Researcher: The target is a DUF6265 domain-containing protein from Sphingomonadales: MKFAAALPLALLFPLPLAAQEAPALPDWLAGCWEASDGERWVEECWTVPRAGIMLGSGRSGDGERLLGWETMRIALDEPNGDGPNVRMAFLAAPMGATPTLFAWSPGDSEGVTFINTANEYPQRIRYWREGRELMAEISLVDGSNPMRWTYRRMDD

The starting nanobody, numbered sequentially along its chain, is: QGQLVESGGGLVQPGGSLRLSCADAGDFSLNYVYAWYRQAPGKERELVARIFGDVPLKYADFVKGRFTISRDNAKSTLYLQMNSLKPEDTAMYYCARSHIPGRSVSPIPYWGQGTRVTVSA

Structure prediction before any mutation:
């Protein structure tokens, strides 16, 4: 914060360009979140970022009946088969299945987007915030056939 | 939790058509992935087609444009229109639904009881 004439070096700082190309773990996702409609409920929880990883879990039910659950993670520098490591990855493992990897896609200035065009559905996972709410959406890669959750933070 | 009830199977000549139906009584939801599978005698169950919402996600390669998966939300019913039927399409056909518990689709579907399709001269 300076009135120095040599300033605009701040305007020429390459850091903003480097930051646009470097993914950051979405710390605003951390915490536990819920949505419900009548007896149907969905919960999702994430750890705070630490050591390049966030761990997540989800479950959904109908009253006392569990409908399903999922473990997830968001990790920097994630191995992906025989190819180069993914700079940031979302891994989803529904009901104990082998995780499916979705690669971070840059350009989402208001949230975070992960892509896997080889997966049948979803091909795209997006999270963002709207006020106090956490928004989650899955879709095909072009945004079609969306399924969206509007979560509020669990008070505890 | 509703049951999946298939119908519309039967005996048909090669080149003929059938429309299979799957009613999801009491639990039809846009949040499920629905599919048709088939199992011929002595073979493993194989995917025929998969749909989410009103959009088909995948057709098996053997379909080659002959089958169309669709749904009618007002009737809580999934359909498989099968045209140009061949003897190798003879199988038990199953409706299936999979829950999306979060970001991906559950690998363990809930199965219907099946409807038999026989294609013979």
């Amino acid at each position: 914060m300076k009135f120095a004439a040599a300033l605009p070096l701040a305007l020429l700082f390459p850091l903003p360009l480097a930051a646009q190309e470097a993914p950051a773990l979405p710390d605003w996702l951390a915490g536990c979140w819920e949505a419900s409609d009548g007896e149907r409920w969905v919960e999702e929880c994430w750890t705070v970022p630490r050591a390049g990883i966030m761990l997540g879990s989800g479950r959904s039910g109908d009253g006392e009946r569990l409908l399903g659950w999922e473990t997830m993670r968001i990790a920097l520098d994630e191995p992906n088969g025989d190819g180069p490591n993914v700079r940031m990855a979302f891994l989803a493992a529904p009901m104990g299945a082998t995780p499916t990897l979705f690669a971070w896609s840059p350009g989402d200035s208001e949230g975070v987007t992960f892509i896997n065009t080889a997966n049948e559905y979803p091909q795209r996972i997006r999270y963002w915030r709207e006020g106090r709410e956490l928004m989650a959406e899955i879709s095909l890669v072009d945004g079609s056939n969306p399924m969206r959750w509007t979560y509020r933070r669990m008070d505890d | 939790q509703g049951q999946l009830v298939e119908s519309g199977g039967g005996l048909v000549q090669p080149g003929g058509s059938l429309r299979l139906s799957c009613a999801d009584a009491g639990d039809f939801s846009l949040n499920y992935v629905y599919a048709w599978y088939r199992q011929a005698p002595g073979k493993e169950r194989e995917l025929v087609a998969r749909i989410f919402g009103d959009v088909p996600l995948k057709y098996a390669d053997f379909v080659k444009g002959r089958f169309t998966i669709s749904r009618d939300n007002a009737k809580s019913t999934l359909y498989l229109q099968m045209n140009s039927l061949k003897p190798e399409d003879t199988a038990m056909y199953y409706c299936a639904r999979s829950h999306i518990p979060g970001r991906s689709v559950s690998p363990i579907p809930y199965w219907g009881q099946g409807t038999r399709v026989t294609v013979s001269a």

Modeller: All structures and binding outcomes here are computed predictions, with no experimental measurements behind them.

Researcher: Is the effect of Leu57Ile on affinity positive, negative, or null?

Modeller: Strongly negative, as predicted. Leu57, in the binder's CDR2 loop, rests against target Tyr121, whereas the isoleucine variant has no reliable bound arrangement. Both side chains are equally large and hydrophobic, so the trouble may be isoleucine's branch next to the backbone. The starting design remains the parent sequence.

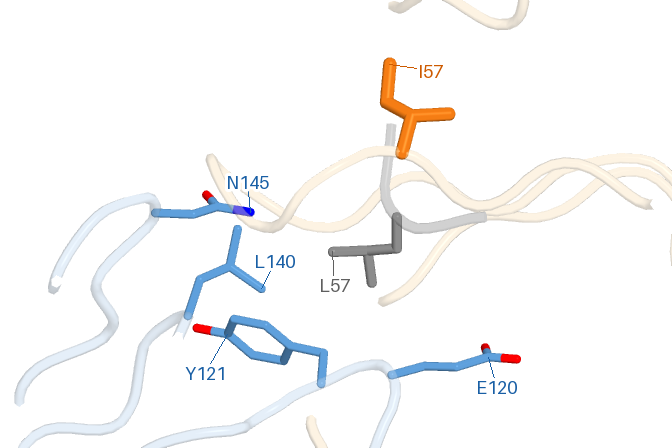
Leu57Ile is overlaid on the earlier pose, with the old side chain gray, the new one orange, and target Glu120, Tyr121, Leu140 and Asn145 blue. These views use one predicted model apiece and draw its polar contacts as dashes; a bond that most other predictions lack is treated as absent in the text.

Researcher: Suppose someone swaps in His99Leu. Would that be an upgrade for binding?

Modeller: Yes, a predicted upgrade. In CDR3, His99 hydrogen-bonds to target Ser60 and leans on target Leu67. Leucine gives up the hydrogen bond and keeps the Leu67 contact, which suggests that a nonpolar partner for Leu67 matters more here. The mutation joins the parent sequence.

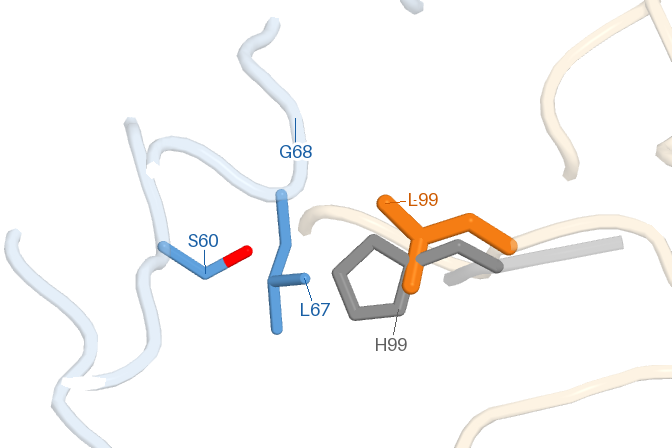
His99Leu is shown with target Ser60, Leu67 and Gly68.

Researcher: What's the binding verdict on Gly53Asn?

Modeller: Favorable: much stronger predicted binding. Gly53 in CDR2 only grazes target Asn145, while asparagine hydrogen-bonds to it. Neighboring binder Phe52 stops packing against Asn145, but the new polar pairing plausibly outweighs that loss. Asn53 is carried forward alongside Leu99.

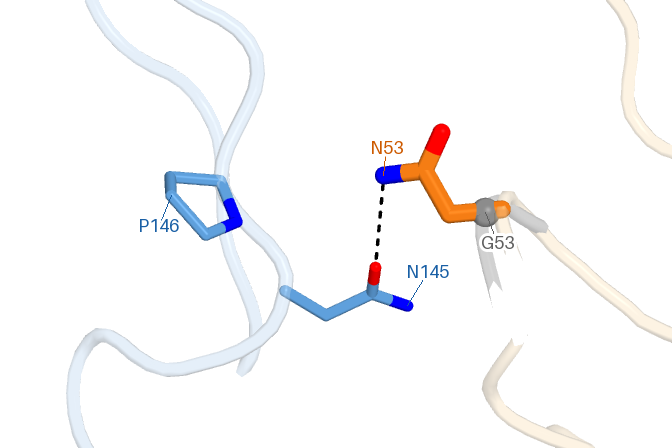
Gly53Asn appears beside target Asn145 and Pro146.

Researcher: Leu57Val: keep or toss, binding-wise?

Modeller: Toss; modelled binding worsens sharply. Leucine's contact with target Tyr121 again gives way to a complex that cannot be placed with confidence. Valine is shorter and, like isoleucine, branches beside the backbone, so that shared shape may fit this position poorly.

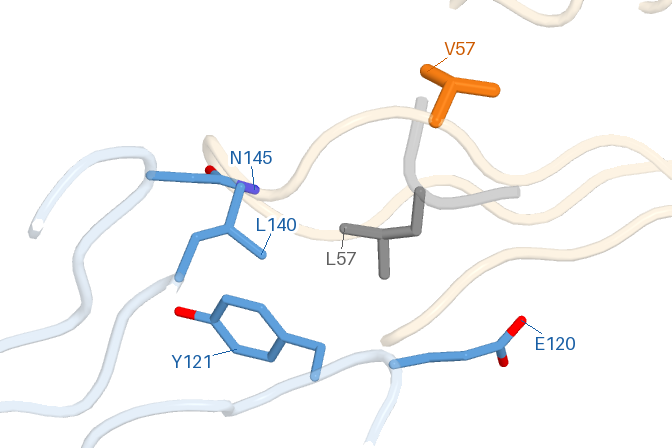
Leu57Val is laid onto the earlier pose near target Glu120, Tyr121, Leu140 and Asn145.

Researcher: Good or bad for binding: Pro101Arg?

Modeller: Very bad in the prediction, so the parent sequence stands. Pro101 in CDR3 lies against target Gly68, Trp69 and Pro94. A long, charged side chain may be hard to accommodate on that largely nonpolar surface, though the variant yields no trustworthy pose to show why.

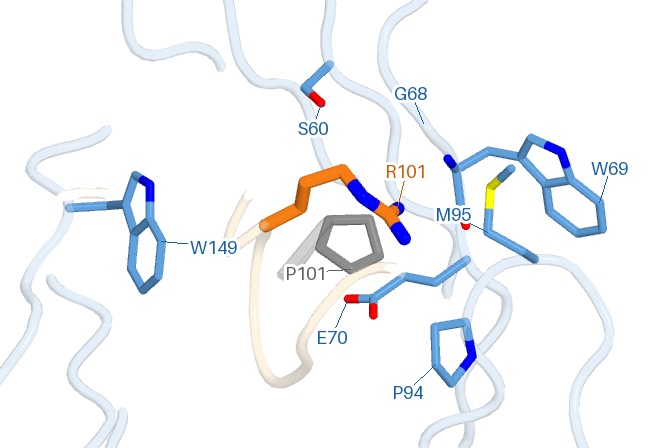
Pro101Arg is shown among target residues including Gly68, Trp69, Glu70, Pro94 and Met95.

Researcher: Hypothetically, would Ser104Asp make this binder worse at binding the target or better?

Modeller: Far worse, by prediction, and serine stays. Ser104 in CDR3 holds target Glu70 through both backbone and side-chain hydrogen bonds, and touches target Pro94. Aspartate retains only the Pro94 contact. Its negative charge probably repels the glutamate, and it lacks serine's hydroxyl donor.

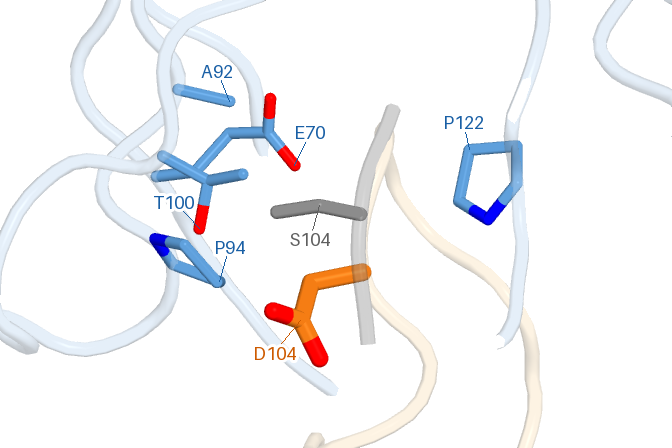
Ser104Asp is drawn with target residues including Glu70, Ala92 and Pro94.

Researcher: Is the effect of Phe28Thr on affinity positive, negative, or null?

Modeller: Null, as computed. In the parent sequence, Phe28 of CDR1 makes a backbone hydrogen bond to target Arg40 and touches target Asp62. Threonine has no consistent target contact, and binder Ile100 also loses touch with target Ile138. These contacts seem dispensable, but with nothing gained, Phe28 remains.

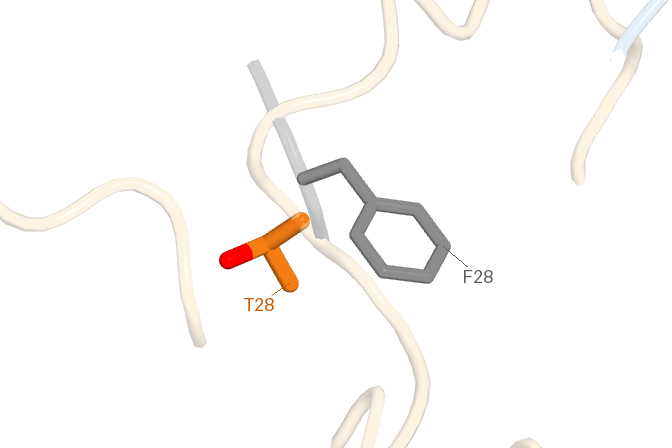
Phe28Thr is shown with the old binder laid onto the new pose and no target residue near enough to draw.

Researcher: Suppose the next step is Ser29Arg. Is that an upgrade?

Modeller: No, more of a wash for predicted binding. Ser29 in CDR1 just brushes target Arg40. Arginine forms a salt bridge with target Asp62 but also approaches the positive charges of target Arg40 and Arg65. Attraction and repulsion may cancel, and the mutation is left out.

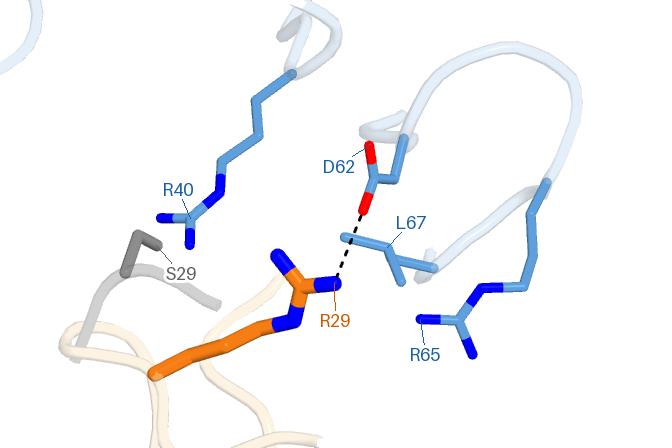
Ser29Arg appears with target Arg40, Asp62, Arg65 and Leu67.

Researcher: What's the binding verdict on Pro101Ile?

Modeller: Favorable: binding is predicted to strengthen. Isoleucine keeps proline's contacts with target Gly68, Trp69 and Pro94, and adds Glu70 and Met95. It probably covers this surface more fully, without the charge that arginine brings.

Other CDR3 contacts shift too. Binder Ile100 trades target Tyr121 and Ile138 for Trp149, binder Arg103 gains target Met72, and binder Pro107 gains target Pro94, so the benefit may be spread along the loop. Ile101 enters the parent sequence.

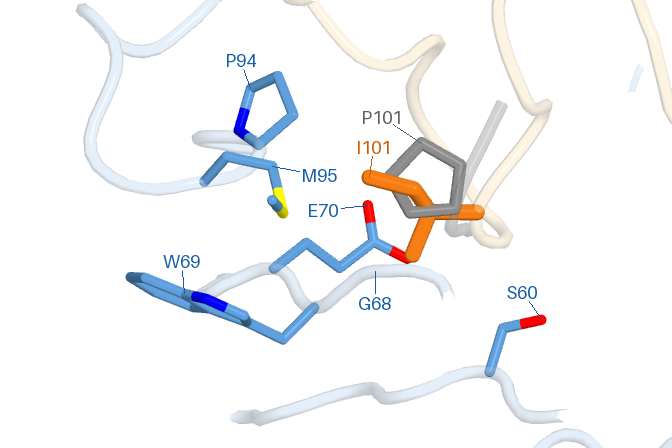
Pro101Ile is shown against target Ser60, Gly68, Trp69, Glu70, Pro94 and Met95.

Researcher: Ile100Lys: keep or toss?

Modeller: Toss; expected binding falls steeply. Ile100 in CDR3 nestles against target Met147 and Trp149, and with lysine no dependable binding mode emerges. The likely cost is taking a charged group out of water and putting it among hydrophobic side chains.

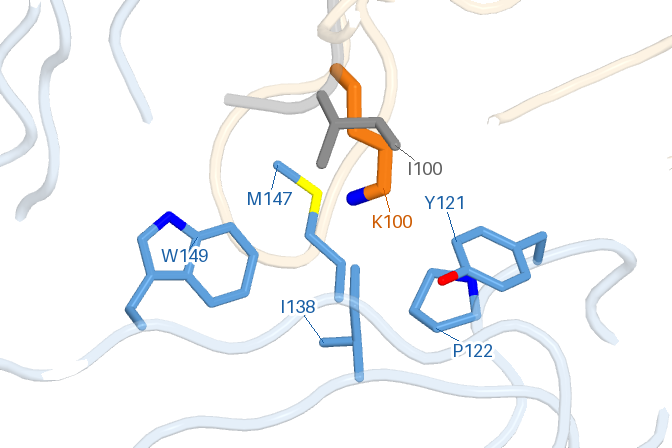
Ile100Lys is drawn with target Tyr121, Pro122, Ile138, Met147 and Trp149.

Researcher: Good or bad for binding: Arg103Phe?

Modeller: Bad, by a wide predicted margin. Arg103 in CDR3 forms a salt bridge with target Glu44 and a backbone hydrogen bond to Glu70, amid target Met72, Phe90, Ile125, Tyr127 and Trp149. Phenylalanine keeps the backbone bond and most of the packing, losing Trp149 and adding target Ala136 and Ile138, but it meets Glu44 with no balancing charge.

Elsewhere, binder Arg50 and Leu57 stop packing against target Glu120, and binder Ile100 switches from target Trp149 to Tyr121. The pocket appears to need a positive charge despite its hydrophobic lining, and arginine stays.

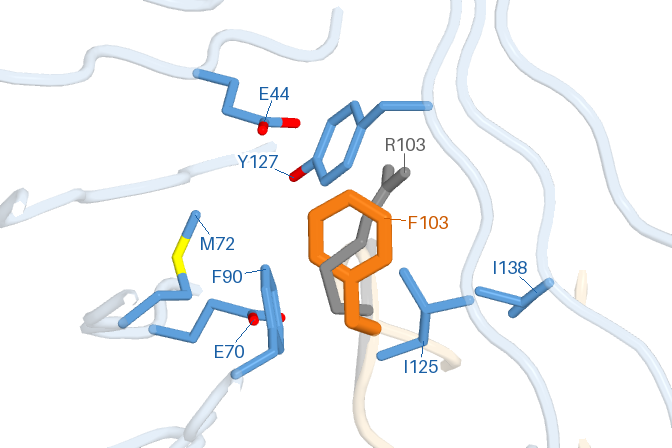
Arg103Phe is shown among target Glu44, Glu70, Met72, Phe90, Ile125, Tyr127 and Ile138.

Researcher: Would Asn31Gln make this binder worse or better?

Modeller: Neither, in the prediction, so Asn31 is retained. Either amide at this CDR1 position touches target Met147. Binder Lys58 gains a salt bridge with target Glu120, while binder Phe52, Leu57 and Ile101 lose contact with target Met147, Glu120 and Pro94, respectively. Those shifts may offset one another.

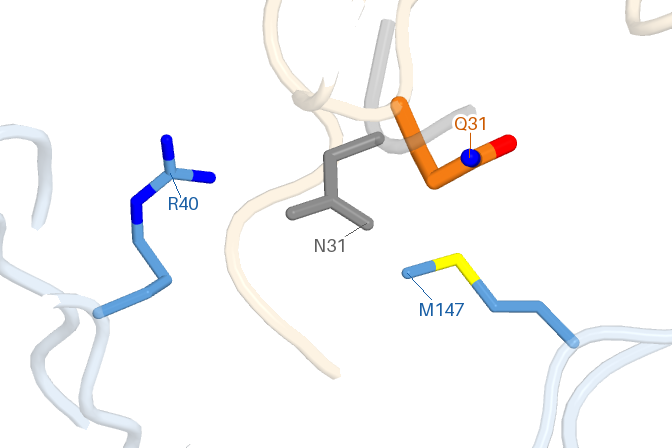
Asn31Gln appears beside target Arg40 and Met147.

Researcher: Is the effect of Leu57Tyr on affinity positive, negative, or null?

Modeller: Negative, as modelled. Tyrosine preserves leucine's contacts with target Glu120 and Tyr121 and reaches Leu140 as well. However, binder Phe52 and Asn53 lose their hydrogen bonds to target Asn145, which instead bonds to the backbone of binder Val55, and binder Arg50 loses its packing against Glu120. The larger ring may displace CDR2, costing more than its extra reach earns. Leucine stays.

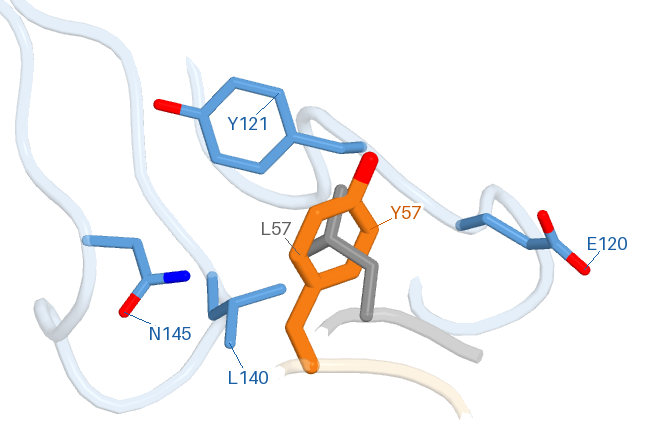
Leu57Tyr is shown with target Glu120, Tyr121, Leu140 and Asn145.

Researcher: Suppose someone swaps in Pro107Leu. Would that be an upgrade?

Modeller: No, a predicted downgrade, and it is not carried forward. Pro107 in CDR3 sits against target Pro94 and Met95, whereas leucine touches only target Ala97. Proline's ring restricts the backbone and may help hold this stretch of loop against the target.

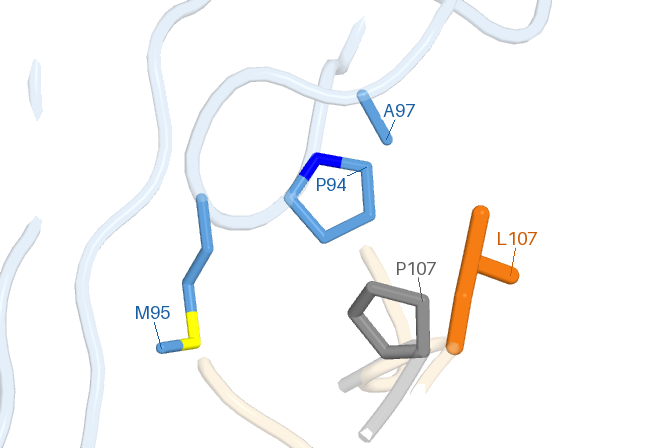
Pro107Leu is drawn next to target Pro94, Met95 and Ala97.

Researcher: What's the binding verdict on Ser104Arg?

Modeller: Unfavorable: much weaker computed binding. Arginine forms a salt bridge with target Glu70, keeps Pro94 and adds target Phe90, Ala92 and Phe102. Yet serine's hydrogen bonds to Glu70 go, including the backbone one. Binder Ile101 also loses Glu70 and Pro94, and binder Arg50 stops packing against target Glu120.

Since aspartate and arginine both fare badly despite opposite charges, serine's small size and hydrogen-bond geometry probably matter most. The parent sequence keeps it.

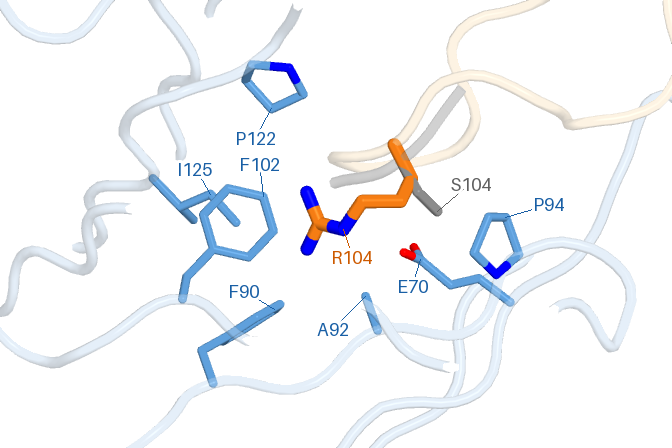
Ser104Arg is shown among target residues including Glu70, Phe90, Ala92, Pro94 and Phe102.

Researcher: Ser29Thr: keep or toss, binding-wise?

Modeller: Either. Predicted binding is essentially unaffected. Threonine, like serine, only skims target Arg40. Together with the arginine result, this suggests a tolerant position at the edge of the interface, and the step leaves the parent sequence unchanged.

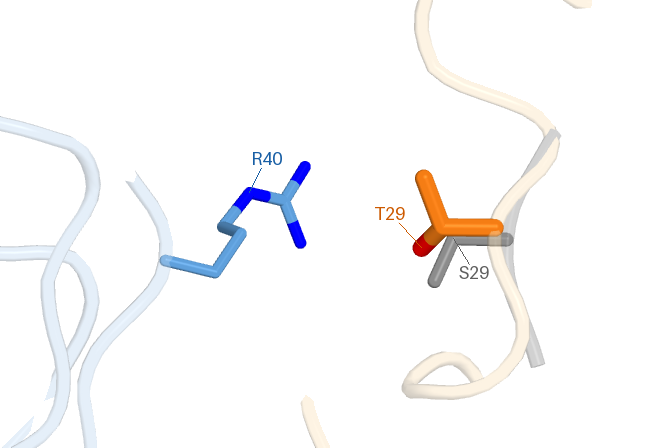
Ser29Thr appears near target Arg40.

Researcher: Which design ranks highest overall?

Modeller: The one carrying His99Leu + Gly53Asn + Pro101Ile, which has a confidently modelled interface and is predicted to bind far better than the start: QGQLVESGGGLVQPGGSLRLSCADAGDFSLNYVYAWYRQAPGKERELVARIFNDVPLKYADFVKGRFTISRDNAKSTLYLQMNSLKPEDTAMYYCARSLIIGRSVSPIPYWGQGTRVTVSA

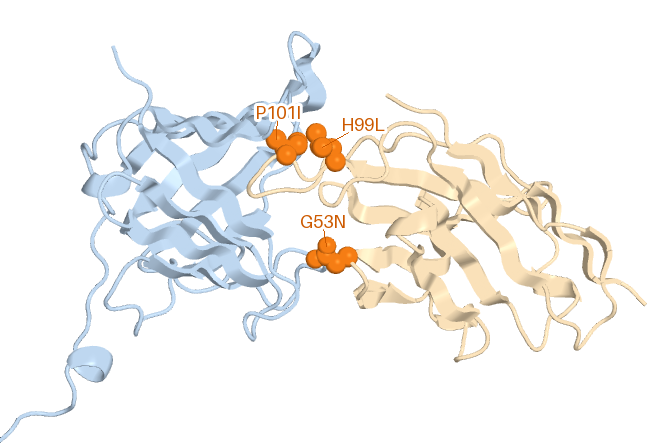
The whole final complex shows the target in pale blue, the binder in pale orange, and the side chains of His99Leu + Gly53Asn + Pro101Ile as orange spheres.

Researcher: What does this target want from a binder?

Modeller: The predictions favor an interface carried by CDR3 and CDR2. In CDR3, they favor arginine at 103 to pair with target Glu44, and a small hydrogen-bonding serine at 104 for target Glu70. Nonpolar side chains suit the nearby positions: Leu99 on target Leu67, Ile100 on target Met147 and Trp149, Ile101 across target Trp69, Pro94 and Met95, and Pro107 on target Pro94 and Met95.

In CDR2, they favor Asn53 bonding to target Asn145 and Leu57 against target Glu120 and Tyr121. Binder Arg50 adds a salt bridge to Glu120 and binder Phe52 adds aromatic packing, though neither is varied here. CDR1 tolerates the mutations tried at 28, 29 and 31 without benefiting.

The predictions disfavor lysine at 100, arginine at 101, either charge at 104, phenylalanine at 103, leucine at 107, and isoleucine, valine or tyrosine at 57. Touching more of the target tends not to pay when it costs the existing hydrogen bonds or the Glu44 salt bridge.